Substitutions in a minibinder against a cyanobacterial DUF1795 protein

The target was a DUF1795 domain-containing protein from Cyanobacteriota.

Target sequence: MAYWSKFTYEKSTYIIDLDTISAFSSELGNKRITFWLPNSSQPIILNPQGNQEAYKQVLDYLKKTIDRNSKGSWIKINYDRKEFAIDLSRISFFACEQNGRLISFCLPDSATNIILMREGNSDDYQKILDYIKNTTGHSLL

Starting minibinder: SRREMMREFRRLEALLPRVPERDREYIRSFMREFRRLMRENASDDDIQILLDYIRAQVEQRIQ

Predicted complex (target, then binder):
Amino acid sequence: MAYWSKFTYEKSTYIIDLDTISAFSSELGNKRITFWLPNSSQPIILNPQGNQEAYKQVLDYLKKTIDRNSKGSWIKINYDRKEFAIDLSRISFFACEQNGRLISFCLPDSATNIILMREGNSDDYQKILDYIKNTTGHSLL
Amino acid sequence: SRREMMREFRRLEALLPRVPERDREYIRSFMREFRRLMRENASDDDIQILLDYIRAQVEQRIQ
Repeated sequence: MAYWSKFTYEKSTYIIDLDTISAFSSELGNKRITFWLPNSSQPIILNPQGNQEAYKQVLDYLKKTIDRNSKGSWIKINYDRKEFAIDLSRISFFACEQNGRLISFCLPDSATNIILMREGNSDDYQKILDYIKNTTGHSLL
Repeated sequence: SRREMMREFRRLEALLPRVPERDREYIRSFMREFRRLMRENASDDDIQILLDYIRAQVEQRIQ
């Protein structure tokens, strides 16, 4: 099970199995797509005009993967003015703190710590709780 | 009050160098979130909850 993509980015040729990527983010204002290479903090930042080949391939992958989210492990959340698509099956732990008033987790291949307040991020907070319950059988609260 | 919360936050920021280096970036991510909630005028309850967590993390780890 692999989704190999080949493209040039910043004068390097990449052959990447996109099935290994844990998260993608999209900036709302400029439509850039960011993802992080496995085992590296180095981001790939794709501009629709400046990185057309890579952008199209990644966008096609996202549409197929997100639309076919048959196992339910992918979620979309809005965080810090970006839309993130995250494969929750790649997250090793979720922390519930302050009597359930916040949940946090780290994306495995980036420096991004996602912090969701129960009141201020209620829809996305609930998506995380539902995933954990449905997948592990445990209630995080 | 927001003024009191900001004063406490600054106190915790000043303590961050006494936290072991391996834990600093984790705590910094919550400190960035605190500043974002303040800037975006989030509810005082949410800001206080986050501040309480930051305080616990810092004080638990300083020597």

All structures and outcomes here were computed predictions, and none was verified by experiment.

Trial 1 combined F30V in the binder's second helix with I49W in its third, and was predicted to be neutral. F30 had rested against target S104 and I115, whereas valine reached only I115. I49 had touched target Q98, R101 and M117, and tryptophan exchanged Q98 for E97 and L102. Binder Y26 and S29 gained contact with target I115, and binder E33 with target M117, but hydrogen bonds to target Y79 and G120 disappeared. Gains and losses may have cancelled, and the starting design remained the running best.

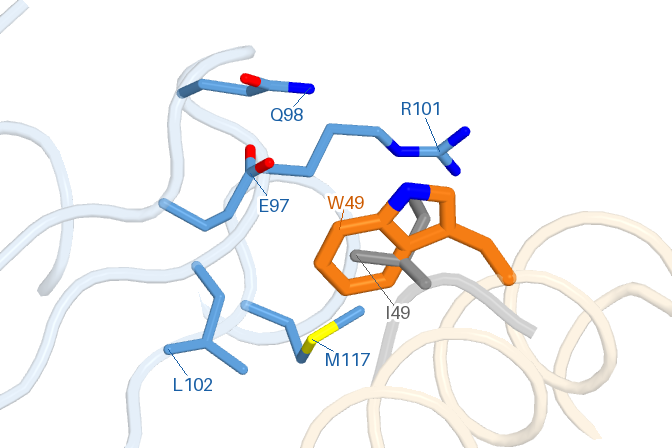
I49W, with the old side chain in gray, the new one in orange, and target E97, Q98, R101, L102 and M117 in blue. In every panel, a dashed line is a polar contact in that particular model; the description keeps to bonds found in a majority of the models.

Trial 2, S29T with F30M in helix 2, was predicted to weaken binding greatly. S29 had hydrogen-bonded to target N113, beside the patch covered by binder F30. The variant could not be placed reliably on the target, so its contacts were unknown. Either a branched threonine or a flexible methionine might have disturbed the fit against the target's strands.

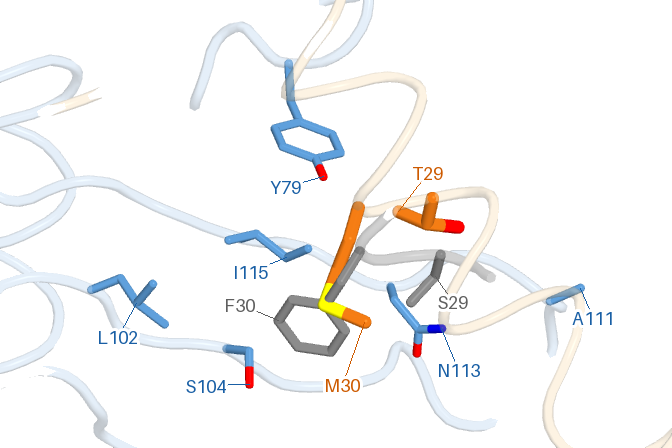
S29T and F30M with target S104, N113 and I115.

In trial 3, F30E and E33M were predicted to be strongly deleterious, and no dependable binding mode emerged. Methionine could not reproduce E33's hydrogen bond to target Y79, while glutamate at 30 would have brought a charge against hydrophobic target I115. Either could have been costly.

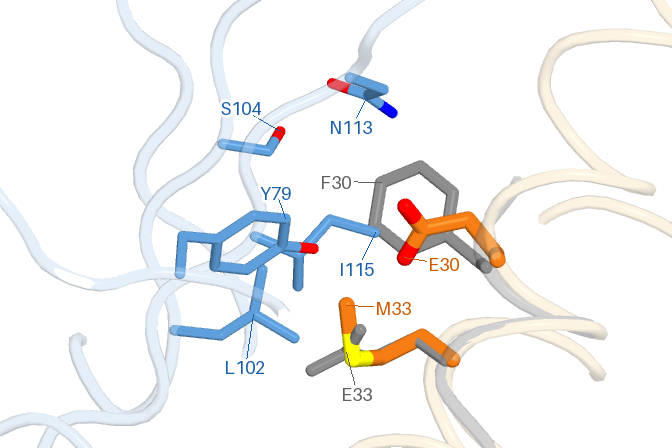
F30E and E33M overlaid on the earlier pose, near target Y79, S104 and I115.

Trial 4 made I49R alone, and much weaker binding was predicted. Isoleucine had supplied a hydrocarbon surface to target Q98, R101 and M117. With arginine the binder's placement became uncertain, plausibly because a long, positive side chain suited neither the target's methionine nor its positive R101.

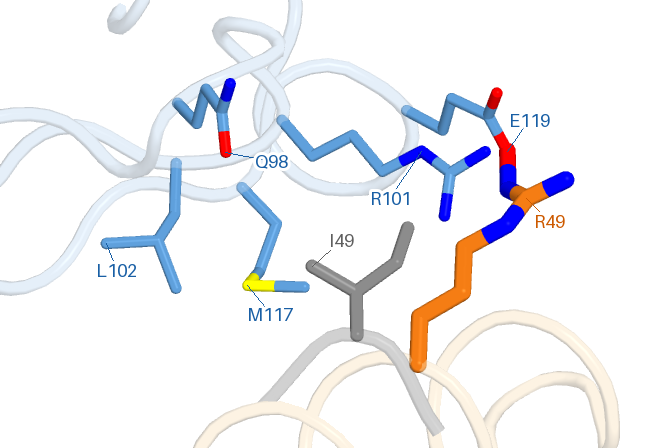
I49R among target Q98, R101, L102 and M117.

Trial 5 paired R36Y in helix 2 with I49D and was also predicted to weaken binding sharply. R36 had lain against target D80, and the variant gave no trustworthy complex. Aspartate might seem a natural partner for target R101, but it removed the hydrophobic surface facing target M117. Together with trial 4, this suggested that position 49 tolerated charge poorly, although R36Y may have contributed.

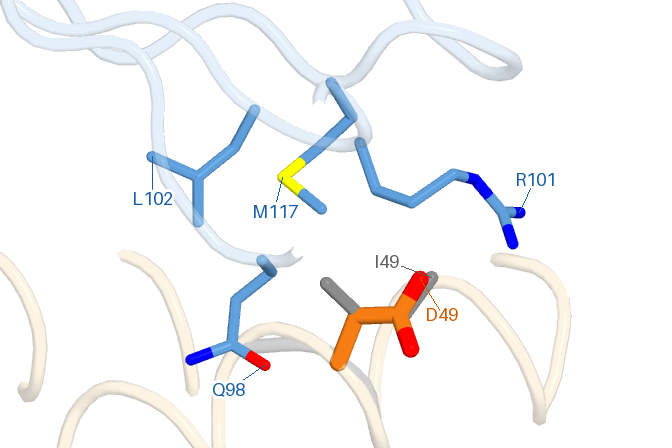
I49D superimposed on the earlier pose, with target Q98, R101, L102 and M117.

Trial 6 introduced E21R in helix 2 and D44L in helix 3, leaving predicted binding about the same. Neither position touched the target consistently before or after, which probably explained why such different chemistry mattered so little. The pair was not kept.

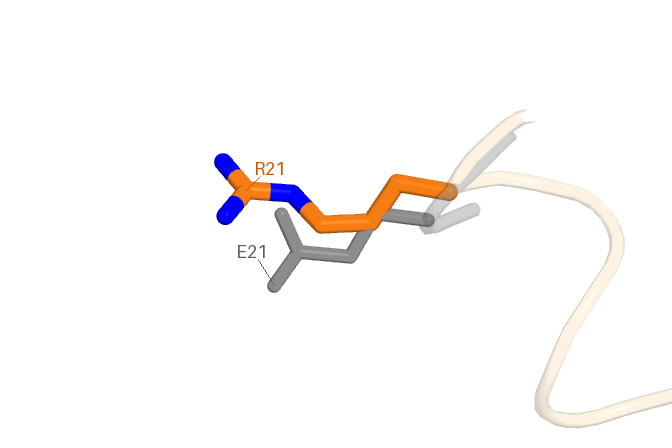
E21R, with no target residue near enough to draw.

Trial 7, D46Y in helix 3, was predicted to be deleterious. Aspartate had sat against target M117 and hydrogen-bonded to the backbone of target G120. The tyrosine variant had no clear bound arrangement. A short carboxylate is well suited to meeting a loop's backbone, and a bulky ring probably could not match that geometry.

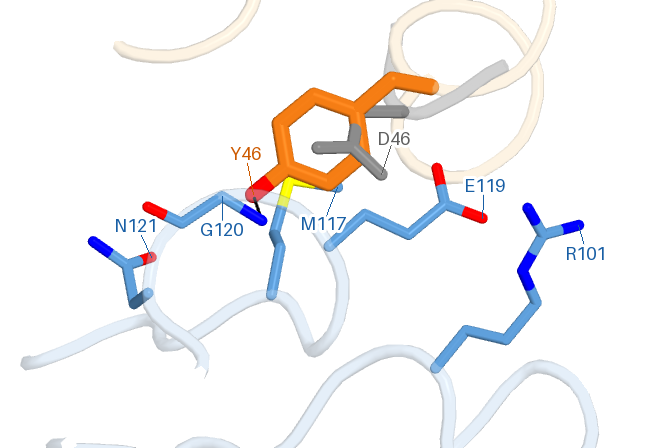
D46Y beside target R101, M117, E119 and G120.

Trial 8, I49V, was predicted to strengthen binding. Valine touched target Q98, R101 and M117 just as isoleucine had, so the contacts did not explain the gain. It stayed hydrophobic and branched while being one carbon smaller, and may simply have fitted more easily. This variant became the running best.

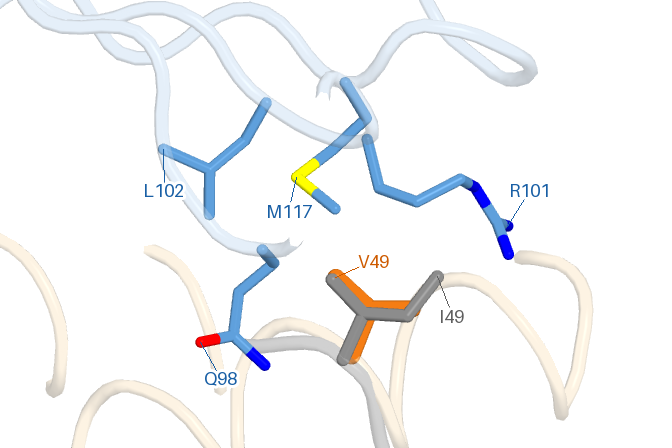
I49V among target Q98, R101, L102 and M117.

For trial 9, L37K in helix 2 and L50R in helix 3, the prediction was a large loss of binding. L37 had only grazed target M117, and L50 had grazed target L102 and M117. The variant had no reliable position on the target. Charges at the edge of this hydrophobic patch may have been unfavorable, or the leucines may have helped hold the binder's own helices together.

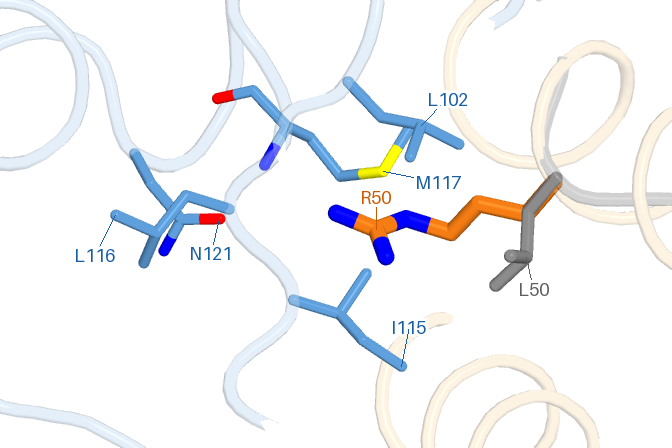
L50R overlaid on the earlier pose, near target L102, I115 and M117.

Trial 10 made I47L in helix 3 and was predicted to be neutral. Neither isomer made lasting contact with the target, consistent with a conservative exchange outside the interface. The running best kept I47.

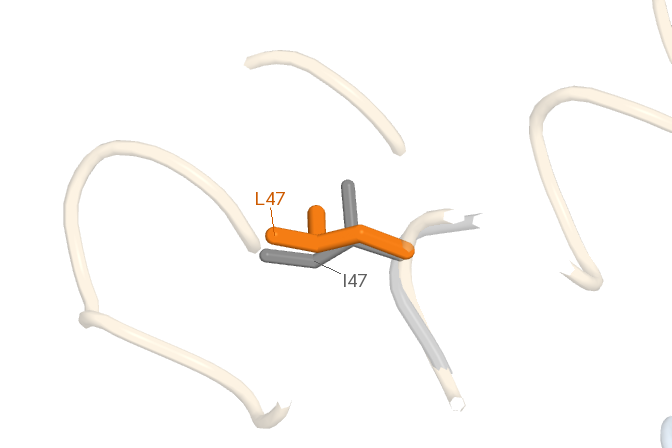
I47L, with no target residue within drawing range.

Trial 11 brought E33W and R39E into helix 2 and was predicted to be highly deleterious. R39 had been close to target R81, so reversing its charge could have relieved a repulsion. However, E33's hydrogen-bonding carboxylate gave way to a large ring that may have crowded target Y79 and I115. The modelled complex was too uncertain to confirm either effect.

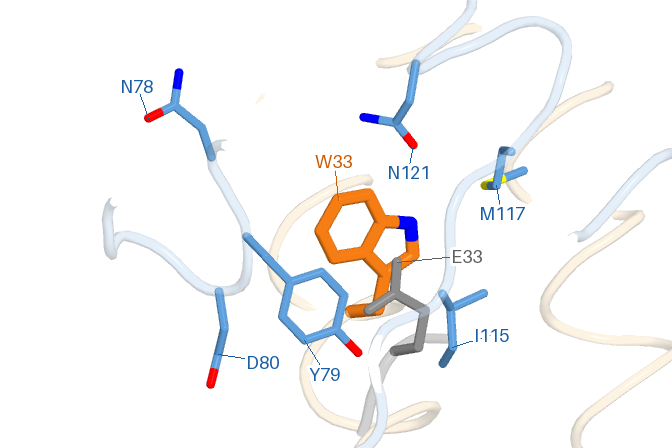
E33W with target Y79, D80, I115 and M117.

Trial 12 brought E33A and L37M into helix 2 and was predicted to be beneficial. Alanine gave up the hydrogen bond to target Y79 and only brushed target I115, but binder R36 now lay against Y79 and hydrogen-bonded to it instead. Methionine at 37 made fuller contact with target M117 than leucine had. Alanine may have made room for R36 while methionine's reach improved the hydrophobic fit, though neither was tested alone. Both joined V49 in the running best.

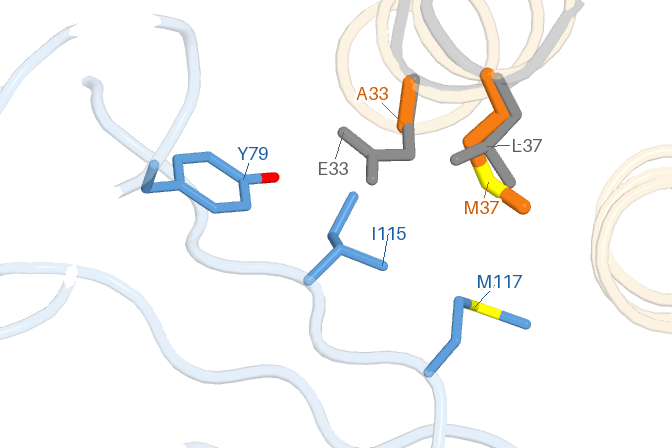
E33A and L37M facing target Y79, I115 and M117.

In trial 13, D45E and V49F in helix 3 were predicted to weaken binding substantially. D45 had scarcely reached target R101, whereas glutamate formed a salt bridge with it but also approached the negative target E119. Phenylalanine exchanged target Q98 for E97 and L102, and binder Y53 shifted from target Q98 to L102. Binder E40 also came near target D80. Repulsion between acids or an awkward ring fit could have outweighed the new contacts. Bulk alone was a doubtful explanation, since tryptophan at 49 had been tolerated alongside F30V.

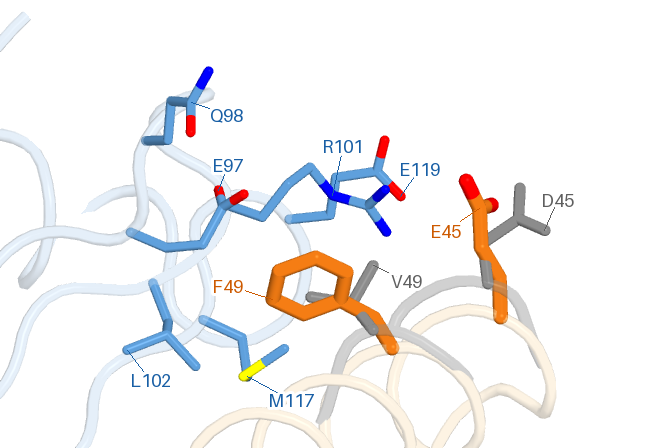
D45E and V49F with target E97, R101, L102, M117 and E119.

Trial 14 made R36D alone, and weaker binding was predicted. Arginine had hydrogen-bonded to target Y79 and lain along both Y79 and D80. Aspartate lost those interactions and set a negative charge beside target D80, suggesting that this site favored arginine's length and positive charge.

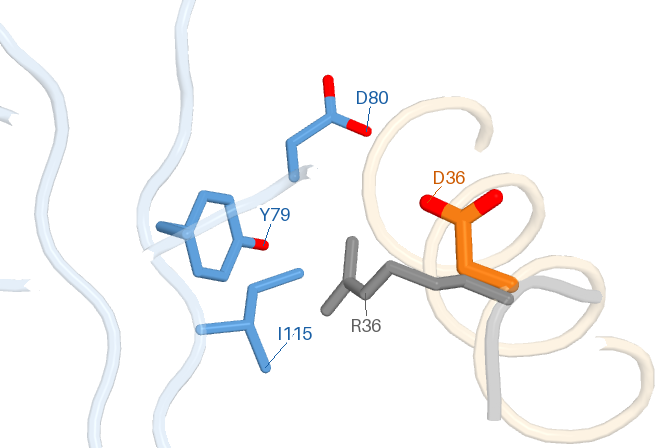
R36D near target Y79, D80 and I115.

Trial 15 combined S1M at the N-terminus with I54T in helix 3 and was predicted to strengthen binding. Neither position had persistent target contacts in either design, so any effect appeared indirect. Binder Y26 now touched target C106, and binder R36 formed a salt bridge with target D80. On the other hand, binder E40 approached that same acid, a salt bridge between binder D46 and target R101 was lost, and binder V49 and Y53 left target Q98. These mixed shifts did not clearly explain the gain. Both substitutions entered the running best.

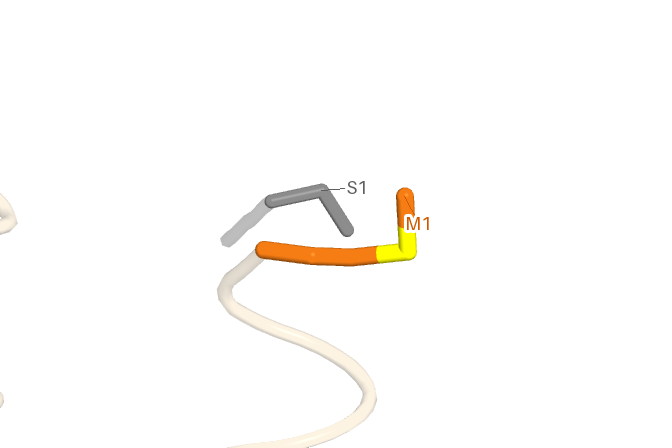
S1M, with no target residue close enough to show.

Trial 16, F30Y with R36W, was predicted to be strongly deleterious. Tyrosine kept contact with target I115 and hydrogen-bonded to target S104. Tryptophan still touched target Y79 and D80, but without arginine's hydrogen bond and salt bridge, and binder Y26 left target C106. New salt bridges from binder R39 to target D80 and from binder D45 to target R101 did not compensate. Losing R36 was a plausible cause given trial 14, though the added hydroxyl at 30 could also have hurt.

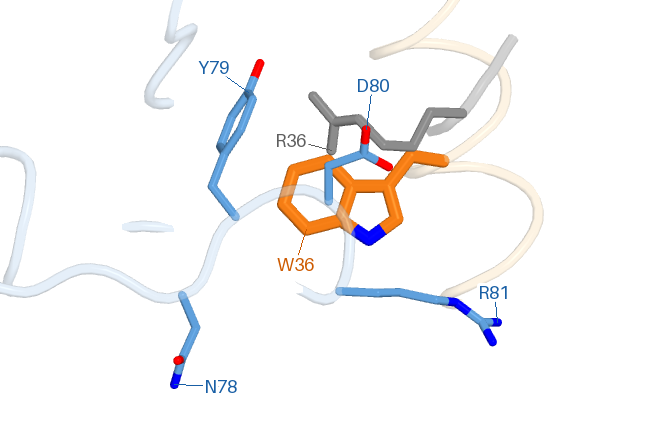
R36W beside target N78, Y79, D80 and R81.

With A33D and R36H, trial 17 was predicted to weaken binding greatly. A33 had lightly touched target Y79 and I115, and the variant could not be positioned with any certainty. Aspartate would have put a charge near these largely nonpolar side chains, though the longer glutamate had been accommodated there earlier. Histidine, shorter than arginine and mostly uncharged, probably could not bridge target Y79 and D80.

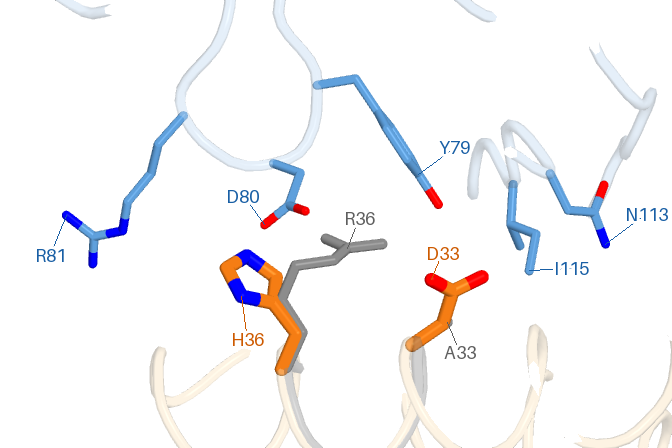
A33D and R36H superimposed on the earlier pose, near target Y79, D80 and I115.

The overall best was the design from trial 15, carrying S1M, E33A, L37M, I49V and I54T. It was predicted to bind far better than the starting design, and its interface was modelled with confidence.

Final minibinder: MRREMMREFRRLEALLPRVPERDREYIRSFMRAFRRMMRENASDDDIQVLLDYTRAQVEQRIQ

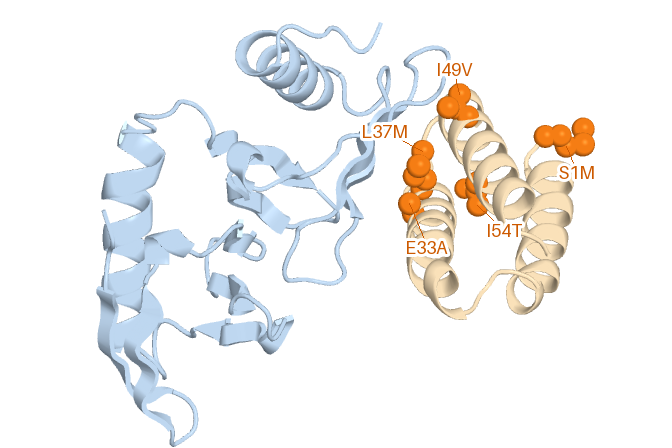
The final complex, with the target in pale blue, the binder in pale orange and the side chains changed from the start as orange spheres.

Overall, the predictions favored hydrophobic side chains from helices 2 and 3 over the target's strands. Binder F30 covered target S104 and I115, binder M37 and V49 met target M117, and a small alanine sat at 33. Valine was the best residue tried at 49. Binder Y26 against target C106 and binder Y53 against target E97 and L102 extended this surface, although neither tyrosine was varied. Around it, the predictions favored a long, positive R36 for target Y79 and D80, and a short, acidic D46 for the backbone of target G120, each supported by a single substitution. Binder S29 retained its hydrogen bond to target N113, and binder E40 formed a salt bridge with target R81 despite lying near target D80.

The predictions disfavored arginine at binder position 49, aspartate at 36 and tyrosine at 46. With less certainty, because the substitutions came in pairs, they also disfavored charges at 30, 37 and 50, aspartate or phenylalanine at 49, methionine or tyrosine at 30, and aspartate or large hydrophobic residues at 33. An extra hydrogen bond or salt bridge was no guarantee of stronger predicted binding.